Interviewer: A phenylalanine stands out among the loops of this site on the META domain-containing protein from Saprospiraceae bacterium.

The target is: MKNILFLAGILMLISCNTSKKAKNSNDMFLTGTKWTVIKIRESMATSTEAVRYIELSLPNKKGEGTISGNVGCNNFRGNYKSQKGTSNIQFTQLSSTKMTCQNIDQETTIMSFLEKVNSYEISGSILKLYAGGELLLTLEGVNITQ

Our starting minibinder, 81 residues long, is: NDLELILQNPDNAYLLEQYGQQYKRQRRREMARLAAEIAASGDPEAAAREAAEEMAEFRRNFMRQMRHEMRLMLRELRRQQ

The two are predicted to dock like this:
């Protein structure tokens, strides 16, 4: 049975190879990343064909830029202001298109939450947006390729 | 290259400072993670060799993301012309 235990150890290493990618050492950049919404508060975002995402432009010298994306079926845009060297961020002047769609309640919630956000946290490919310590949105970015 | 084109305008010099500070923060955290892995390893010399490879990969990934942002910025500047 020594060969069976040895082979089982090898098979676990092969399976662990697929999970070795959980050792993400780089945080994705806040700006220039397409952040897909995966949770609204603690609940998984509705599994639909609509892609819900946000994207932030590069900031100017004052830490200001634009936010844009889609909240279900409506596109939105607005401004952001961040503070250099901190995780503080605010979104302002948010506006969206006004199409009627099945997931309008989630769109309204996401837009309302973006208005309340005052801080963020990035860990690997995960972005979390907070209001006063309360987690409002969890988003996932994709690794940037060439 | 894209970095040289962007830096021809001195108003963009703040980007080098921002990338440098972001790199320093992430590098510090990565170094701490790797040091903890070496300390916890039953074979520290092998762990240190793997850590050097991981640090090289970390550096390459950071540079890749930075170049991607620079390409996006150049595309935006050309659109405004």
């Amino acid at each position: 049975m020594k060969n069976i235990l040895f082979l089982a150890g090898i098979l676990m290493l092969i399976s662990c190879n697929t999970s070795k990618k959980a050792k993400n050492s780089n945080d994705m950049f806040l700006t220039g990343t397409k952040w897909t919404v995966i949770k609204i508060r603690e609940s998984m975002a509705t599994s639909t064909e609509a892609v819900r995402y946000i994207e932030l432009s590069l900031p100017n010298k004052k830490g200001e830029g634009t936010i844009s994306g889609n909240v279900g079926c409506n596109n939105f845009r607005g401004n952001y202001k961040s503070q250099k060297g901190t995780s503080n961020i605010q979104f302002t002047q948010l506006s969206s298109t006004k199409m009627t769609c099945q997931n309008i309640d989630q769109e309204t919630t996401i837009m309302s939450f973006l208005e309340k956000v005052n801080s963020y946290e990035i860990s690997g490919s995960i972005l979390k947006l907070y209001a006063g310590g309360e987690l409002l949105l969890t988003l996932e970015g994709v690794n940037i390729t060439q | 290259n894209d970095l040289e084109l962007i830096l021809q305008n001195p108003d963009n010099a703040y980007l080098l400072e921002q990338y440098g500070q972001q790199y320093k923060r992430q590098r510090r955290r990565e170094m701490a993670r790797l040091a903890a892995e070496i300390a916890a390893s039953g074979d520290p010399e092998a762990a240190a060799r793997e850590a050097a490879e991981e640090m090289a990969e970390f550096r390459r990934n950071f540079m890749r993301q930075m170049r991607h942002e620079m390409r996006l910025m150049l595309r935006e500047l050309r659109r405004q012309q």

What kind of evidence do we have?

Designer: Every structure and outcome here is computed, with no binding measured. Each step is compared with the incumbent, the best design so far.

Interviewer: What does Y14R/N61E do to the binder?

Designer: Predicted affinity decreases sharply. Y14, on helix 2, lies against the target's N60 and K61 and hydrogen-bonds to its P59 backbone, while the binder's N61, on helix 3, bonds to target N26. The variant has no reliable placement, so I can't apportion blame.

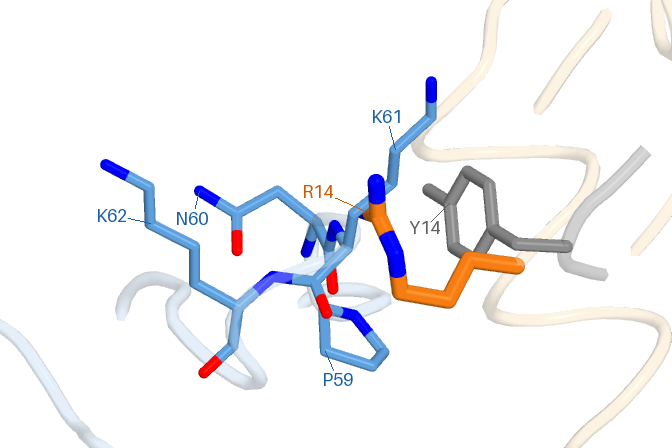
Y14R is overlaid on the earlier pose near P59, N60 and K61, with the old side chain gray, the new one orange and target residues blue. Throughout, dashed lines are the polar contacts of just the one model drawn; some don't hold up in repeat predictions, and the text doesn't count them.

Interviewer: And E30L, on helix 2?

Designer: It is predicted to bind far worse. The glutamate only grazes target S25, yet leucine leaves the complex without a dependable pose. The contacts don't explain this.

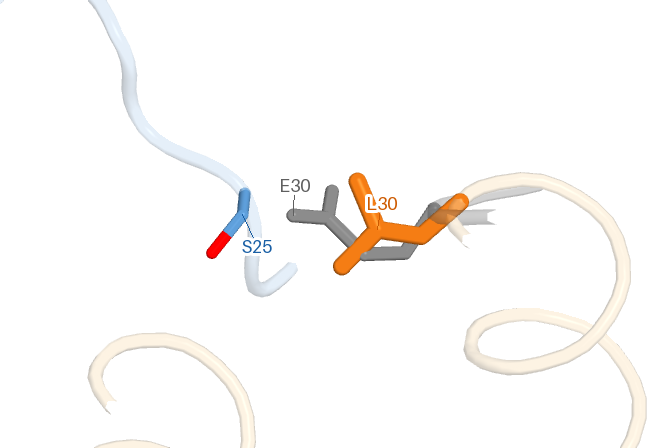
E30L is overlaid on the earlier pose beside target S25.

Interviewer: How about Y14D/E69M?

Designer: Predicted affinity increases, making this the incumbent. E69 rests against target F29, T31 and L58, hydrogen-bonding to T31; methionine instead meets F29 and G32. A nonpolar chain plausibly suits that aromatic ring better, though neither change is isolated. D14 gives up the tyrosine's contacts and the binder shifts: its L15 reaches target L58 and P59, its L72 reaches target G32, and its D11 loses a salt bridge to target K61.

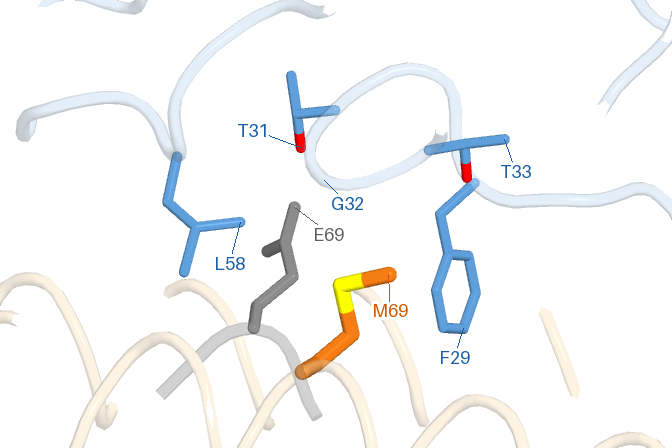
E69M is shown with target F29, T31, G32 and L58.

Interviewer: What comes of P10E/Q65M?

Designer: The pair is computed to be favorable and carries forward. On helix 2, E10 forms a salt bridge with target K61, where proline has no steady partner. On helix 3, M65 trades glutamine's hydrogen bond to the target's F29 backbone for packing against N26 as well as F29. The pose moves too, letting the binder's Y19 hydrogen-bond to target L30 and T31. Either change could be responsible.

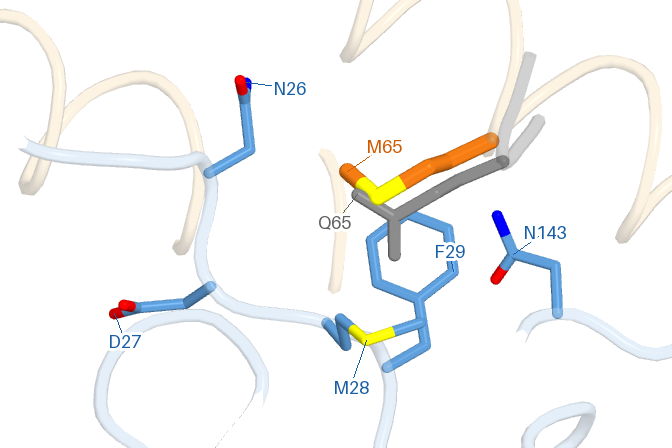
Q65M is shown with target N26, D27, M28 and F29.

Interviewer: What about Y19F/M73Q?

Designer: Predicted affinity is much lower, with no trustworthy pose. Y19, on helix 2, leans on target F29 and bonds to the L30 and T31 backbones and the T31 side chain. Phenylalanine lacks its hydroxyl, while glutamine puts a polar group where M73 touches target L58. Both could hurt.

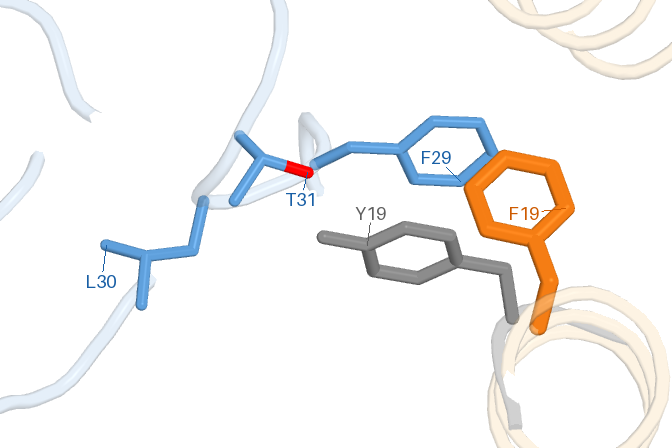
Y19F is overlaid on the earlier pose by target F29, L30 and T31.

Interviewer: How does M65K/H68R fare on helix 3?

Designer: That step is predicted to be deleterious. K65 still touches target F29, adds M28 and hydrogen-bonds to N26. R68 keeps histidine's bond to the target's G32 backbone but loses its bond and packing with I144. As the binder shifts, its L72 and R75 also leave target G32 and Q146, and these losses may outweigh the gains.

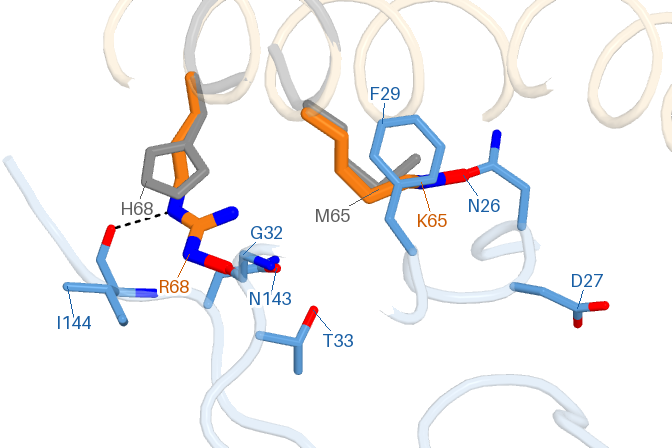
M65K/H68R is shown with target N26, F29, G32 and I144, the old binder overlaid on the new pose.

Interviewer: And Q18I, on helix 2?

Designer: It is predicted to be neutral, so the incumbent stays. Both side chains lie against target K84, suggesting the amide is dispensable. Elsewhere, the binder's Q22 gains a hydrogen bond while its H68 and R75 lose contacts.

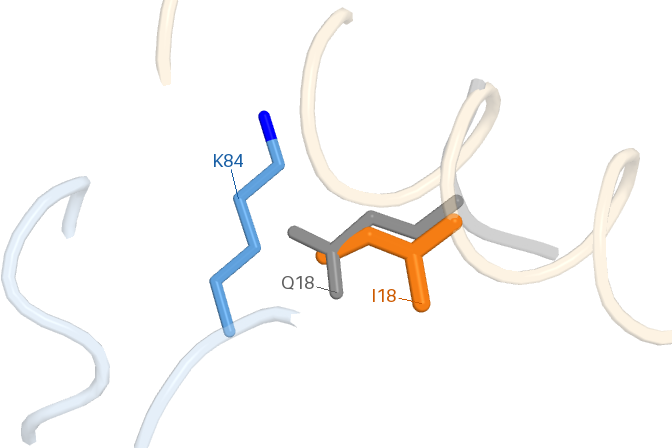
Q18I is shown beside target K84.

Interviewer: What happens with Y19H/L72M?

Designer: Predicted affinity decreases steeply, and the placement becomes uncertain. Histidine can hydrogen-bond but may be too short to reach target L30 and T31 as tyrosine does. Replacing L72, which sits against target G32, could contribute.

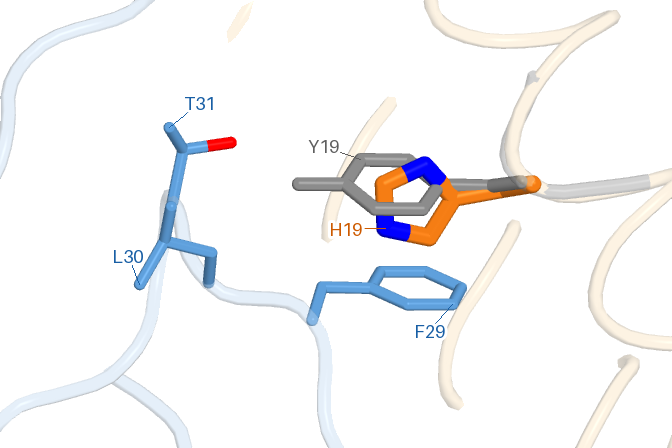
Y19H is overlaid on the earlier pose near target F29, L30 and T31.

Interviewer: And Y19L alone?

Designer: It is computed to be strongly unfavorable, with no reliable pose. This change isolates the position. Leucine offers neither a ring for target F29 nor a hydroxyl for L30 and T31, so hydrophobicity alone seems insufficient.

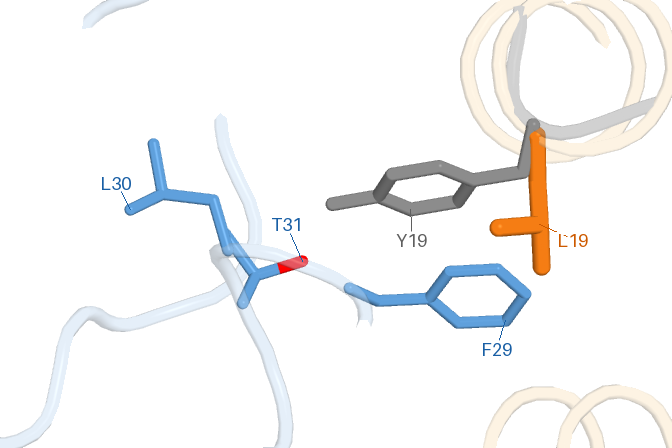
Y19L is overlaid on the earlier pose with target F29, L30 and T31.

Interviewer: What does Q26H do, further along helix 2?

Designer: Predicted affinity is lower. Glutamine hydrogen-bonds to the target's S25 and D27 backbones and to the D27 side chain. Histidine preserves the packing against target N26 and D27 but none of those bonds, probably because a rigid ring can't mimic the flexible amide.

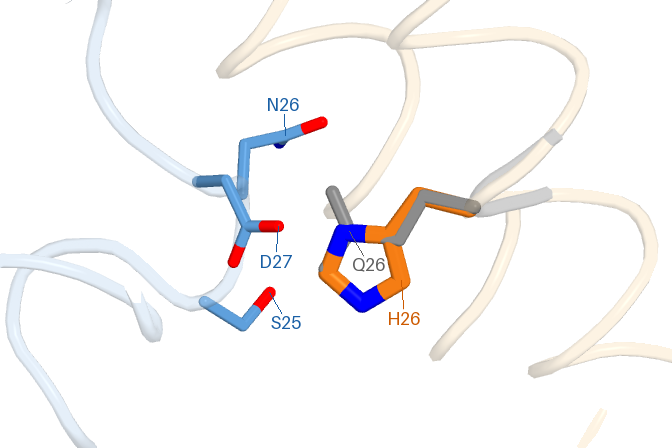
Q26H is shown with target S25, N26 and D27, the old binder overlaid on the new pose.

Interviewer: How about N61D/F62L, on helix 3?

Designer: The variant is predicted to bind much worse and can't be placed with confidence. The binder's N61 only brushes target N26, whereas its F62 presses against target F29. Losing that aromatic pairing is a plausible cause, but so is the new charge, since both steps with an acid at binder position 61 fare badly.

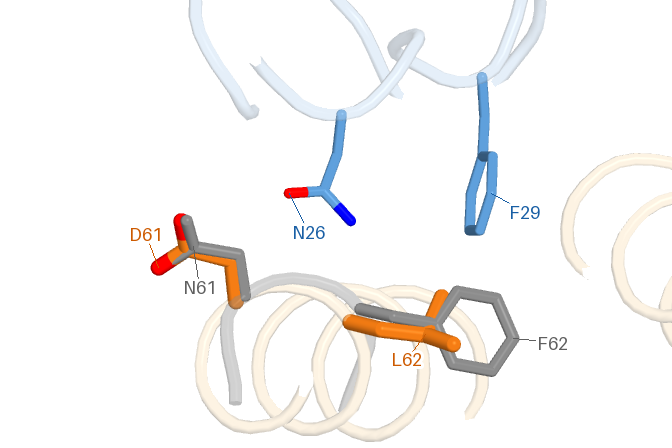
N61D/F62L is overlaid on the earlier pose by target N26 and F29.

Interviewer: And D14L/Y19W?

Designer: Together they are predicted to be highly deleterious. In the incumbent, D14 has a salt bridge to target K84, which leucine hardly reaches. Tryptophan contacts target F29 and L58 but drops tyrosine's hydrogen bonds. Extra packing apparently can't compensate for the lost polar contacts.

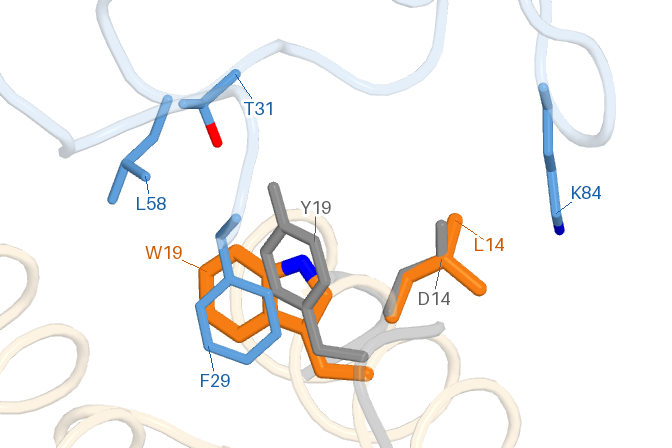
D14L/Y19W is shown with target F29, T31, L58 and K84, the old binder overlaid on the new pose.

Interviewer: What comes of E10F/Y19F?

Designer: Predicted affinity is far lower. F10 forfeits the salt bridge to target K61 and finds no steady contact. F19 stays against target F29 without the hydrogen bonds, and the shifted binder loses some of its Q26 bonds too. This fits an important hydroxyl, though Y19F comes paired again.

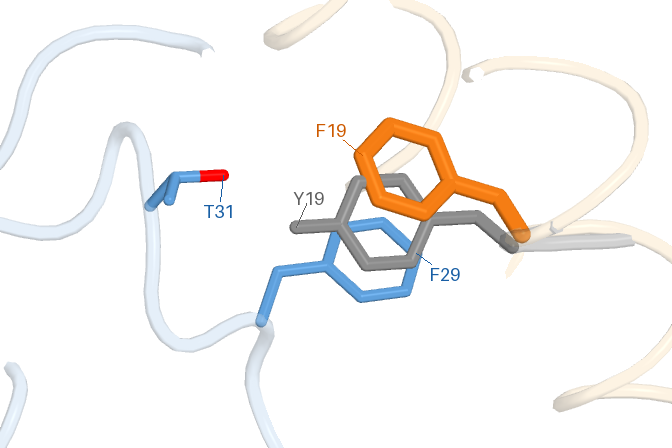
Y19F is shown with target F29 and T31, the old binder overlaid on the new pose.

Interviewer: What about E54W, on helix 3?

Designer: Predicted affinity is higher, and this becomes the incumbent. Glutamate only skims target K23, and tryptophan only skims S25. The binder shifts so that its Q22 bonds to the target's M28 backbone, while its H68 and R75 lose contacts. The same exchange accompanies the neutral Q18I, so the contacts leave this gain unexplained.

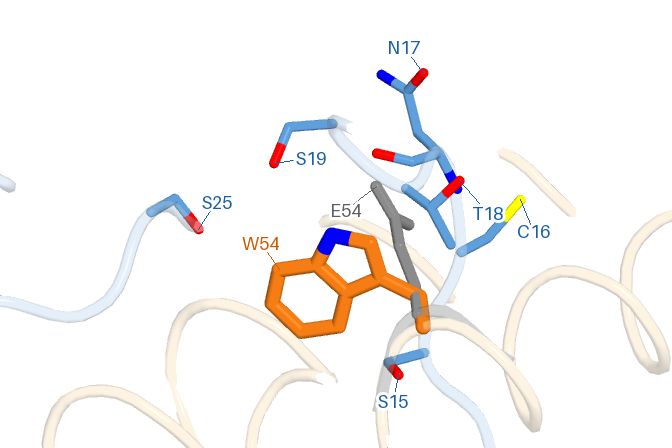
E54W is shown with target S15 through S19 and S25, the old binder overlaid on the new pose.

Interviewer: And E37T, on helix 2?

Designer: Predicted affinity is essentially unchanged, and the change isn't kept. The pose moves, but neither residue holds a steady contact with the target.

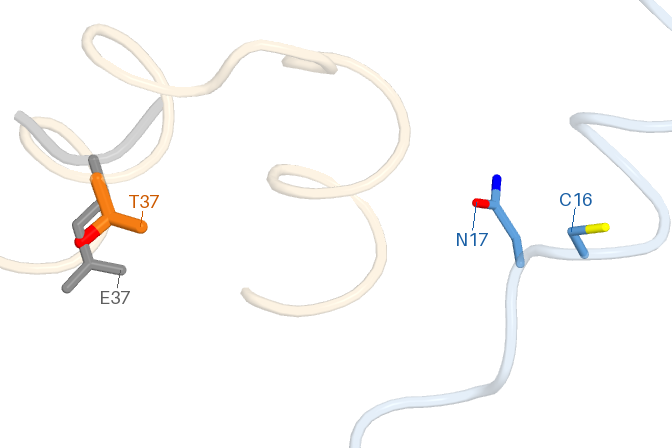
E37T is shown with target C16 and N17.

Interviewer: How does L34S/R64E fare?

Designer: It is computed to be very unfavorable, leaving no dependable pose. L34 has no lasting target contact and R64 merely grazes target T145, so the contacts offer little explanation. Serine might destabilize helix 2, or the charge reversal on helix 3 might matter.

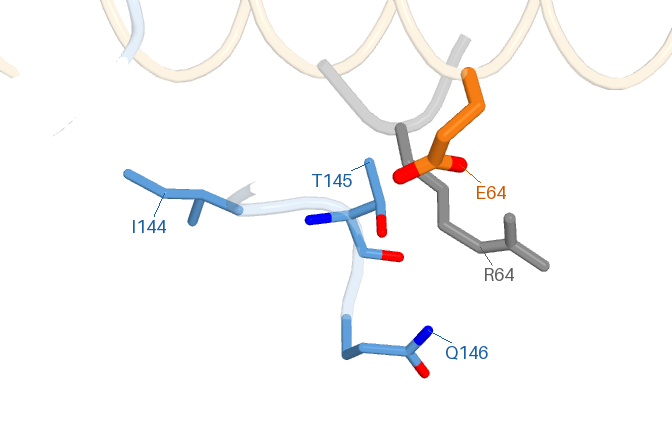
R64E is shown with target I144, T145 and Q146.

Interviewer: Which design comes out best?

Designer: The one carrying P10E/Y14D/E54W/Q65M/E69M. It has a confidently modelled interface and is predicted to bind far better than the start.

Its sequence is: NDLELILQNEDNADLLEQYGQQYKRQRRREMARLAAEIAASGDPEAAAREAAEWMAEFRRNFMRMMRHMMRLMLRELRRQQ

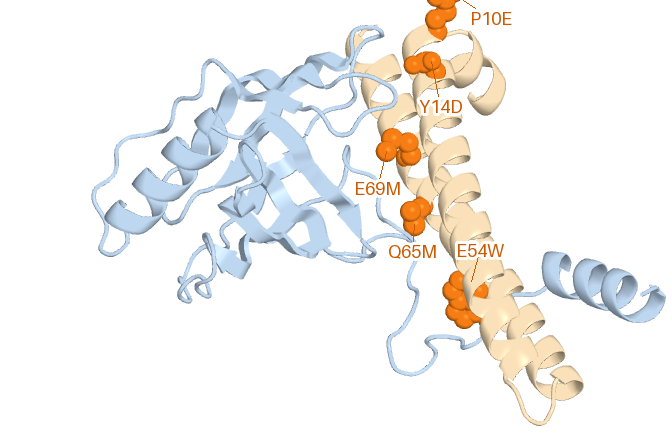
The final complex shows the target in pale blue and the binder in pale orange, with side chains that differ from the start as orange spheres.

Interviewer: So what does this target want from a binder?

Designer: The predictions favor surrounding target F29 with aromatic rings and methionines: the binder's Y19, F62, M65, M66 and M69, with M73 against target L58. Position 19 appears to need tyrosine, which combines packing with hydrogen bonds to the loop. Glutamines at binder positions 22 and 26 engage that loop's backbone. The binder's E10, D14 and R29 pair with target K61, K84 and D27 respectively, and its H68 meets target I144. Tryptophan is favored at 54, for unclear reasons.

The predictions argue against replacing the binder's Y19, putting histidine at 26 or putting leucine at 30. Less certainly, because those changes come in pairs, they also discourage an acid at 61, a smaller residue at 62 and positive charges at 65 and 68.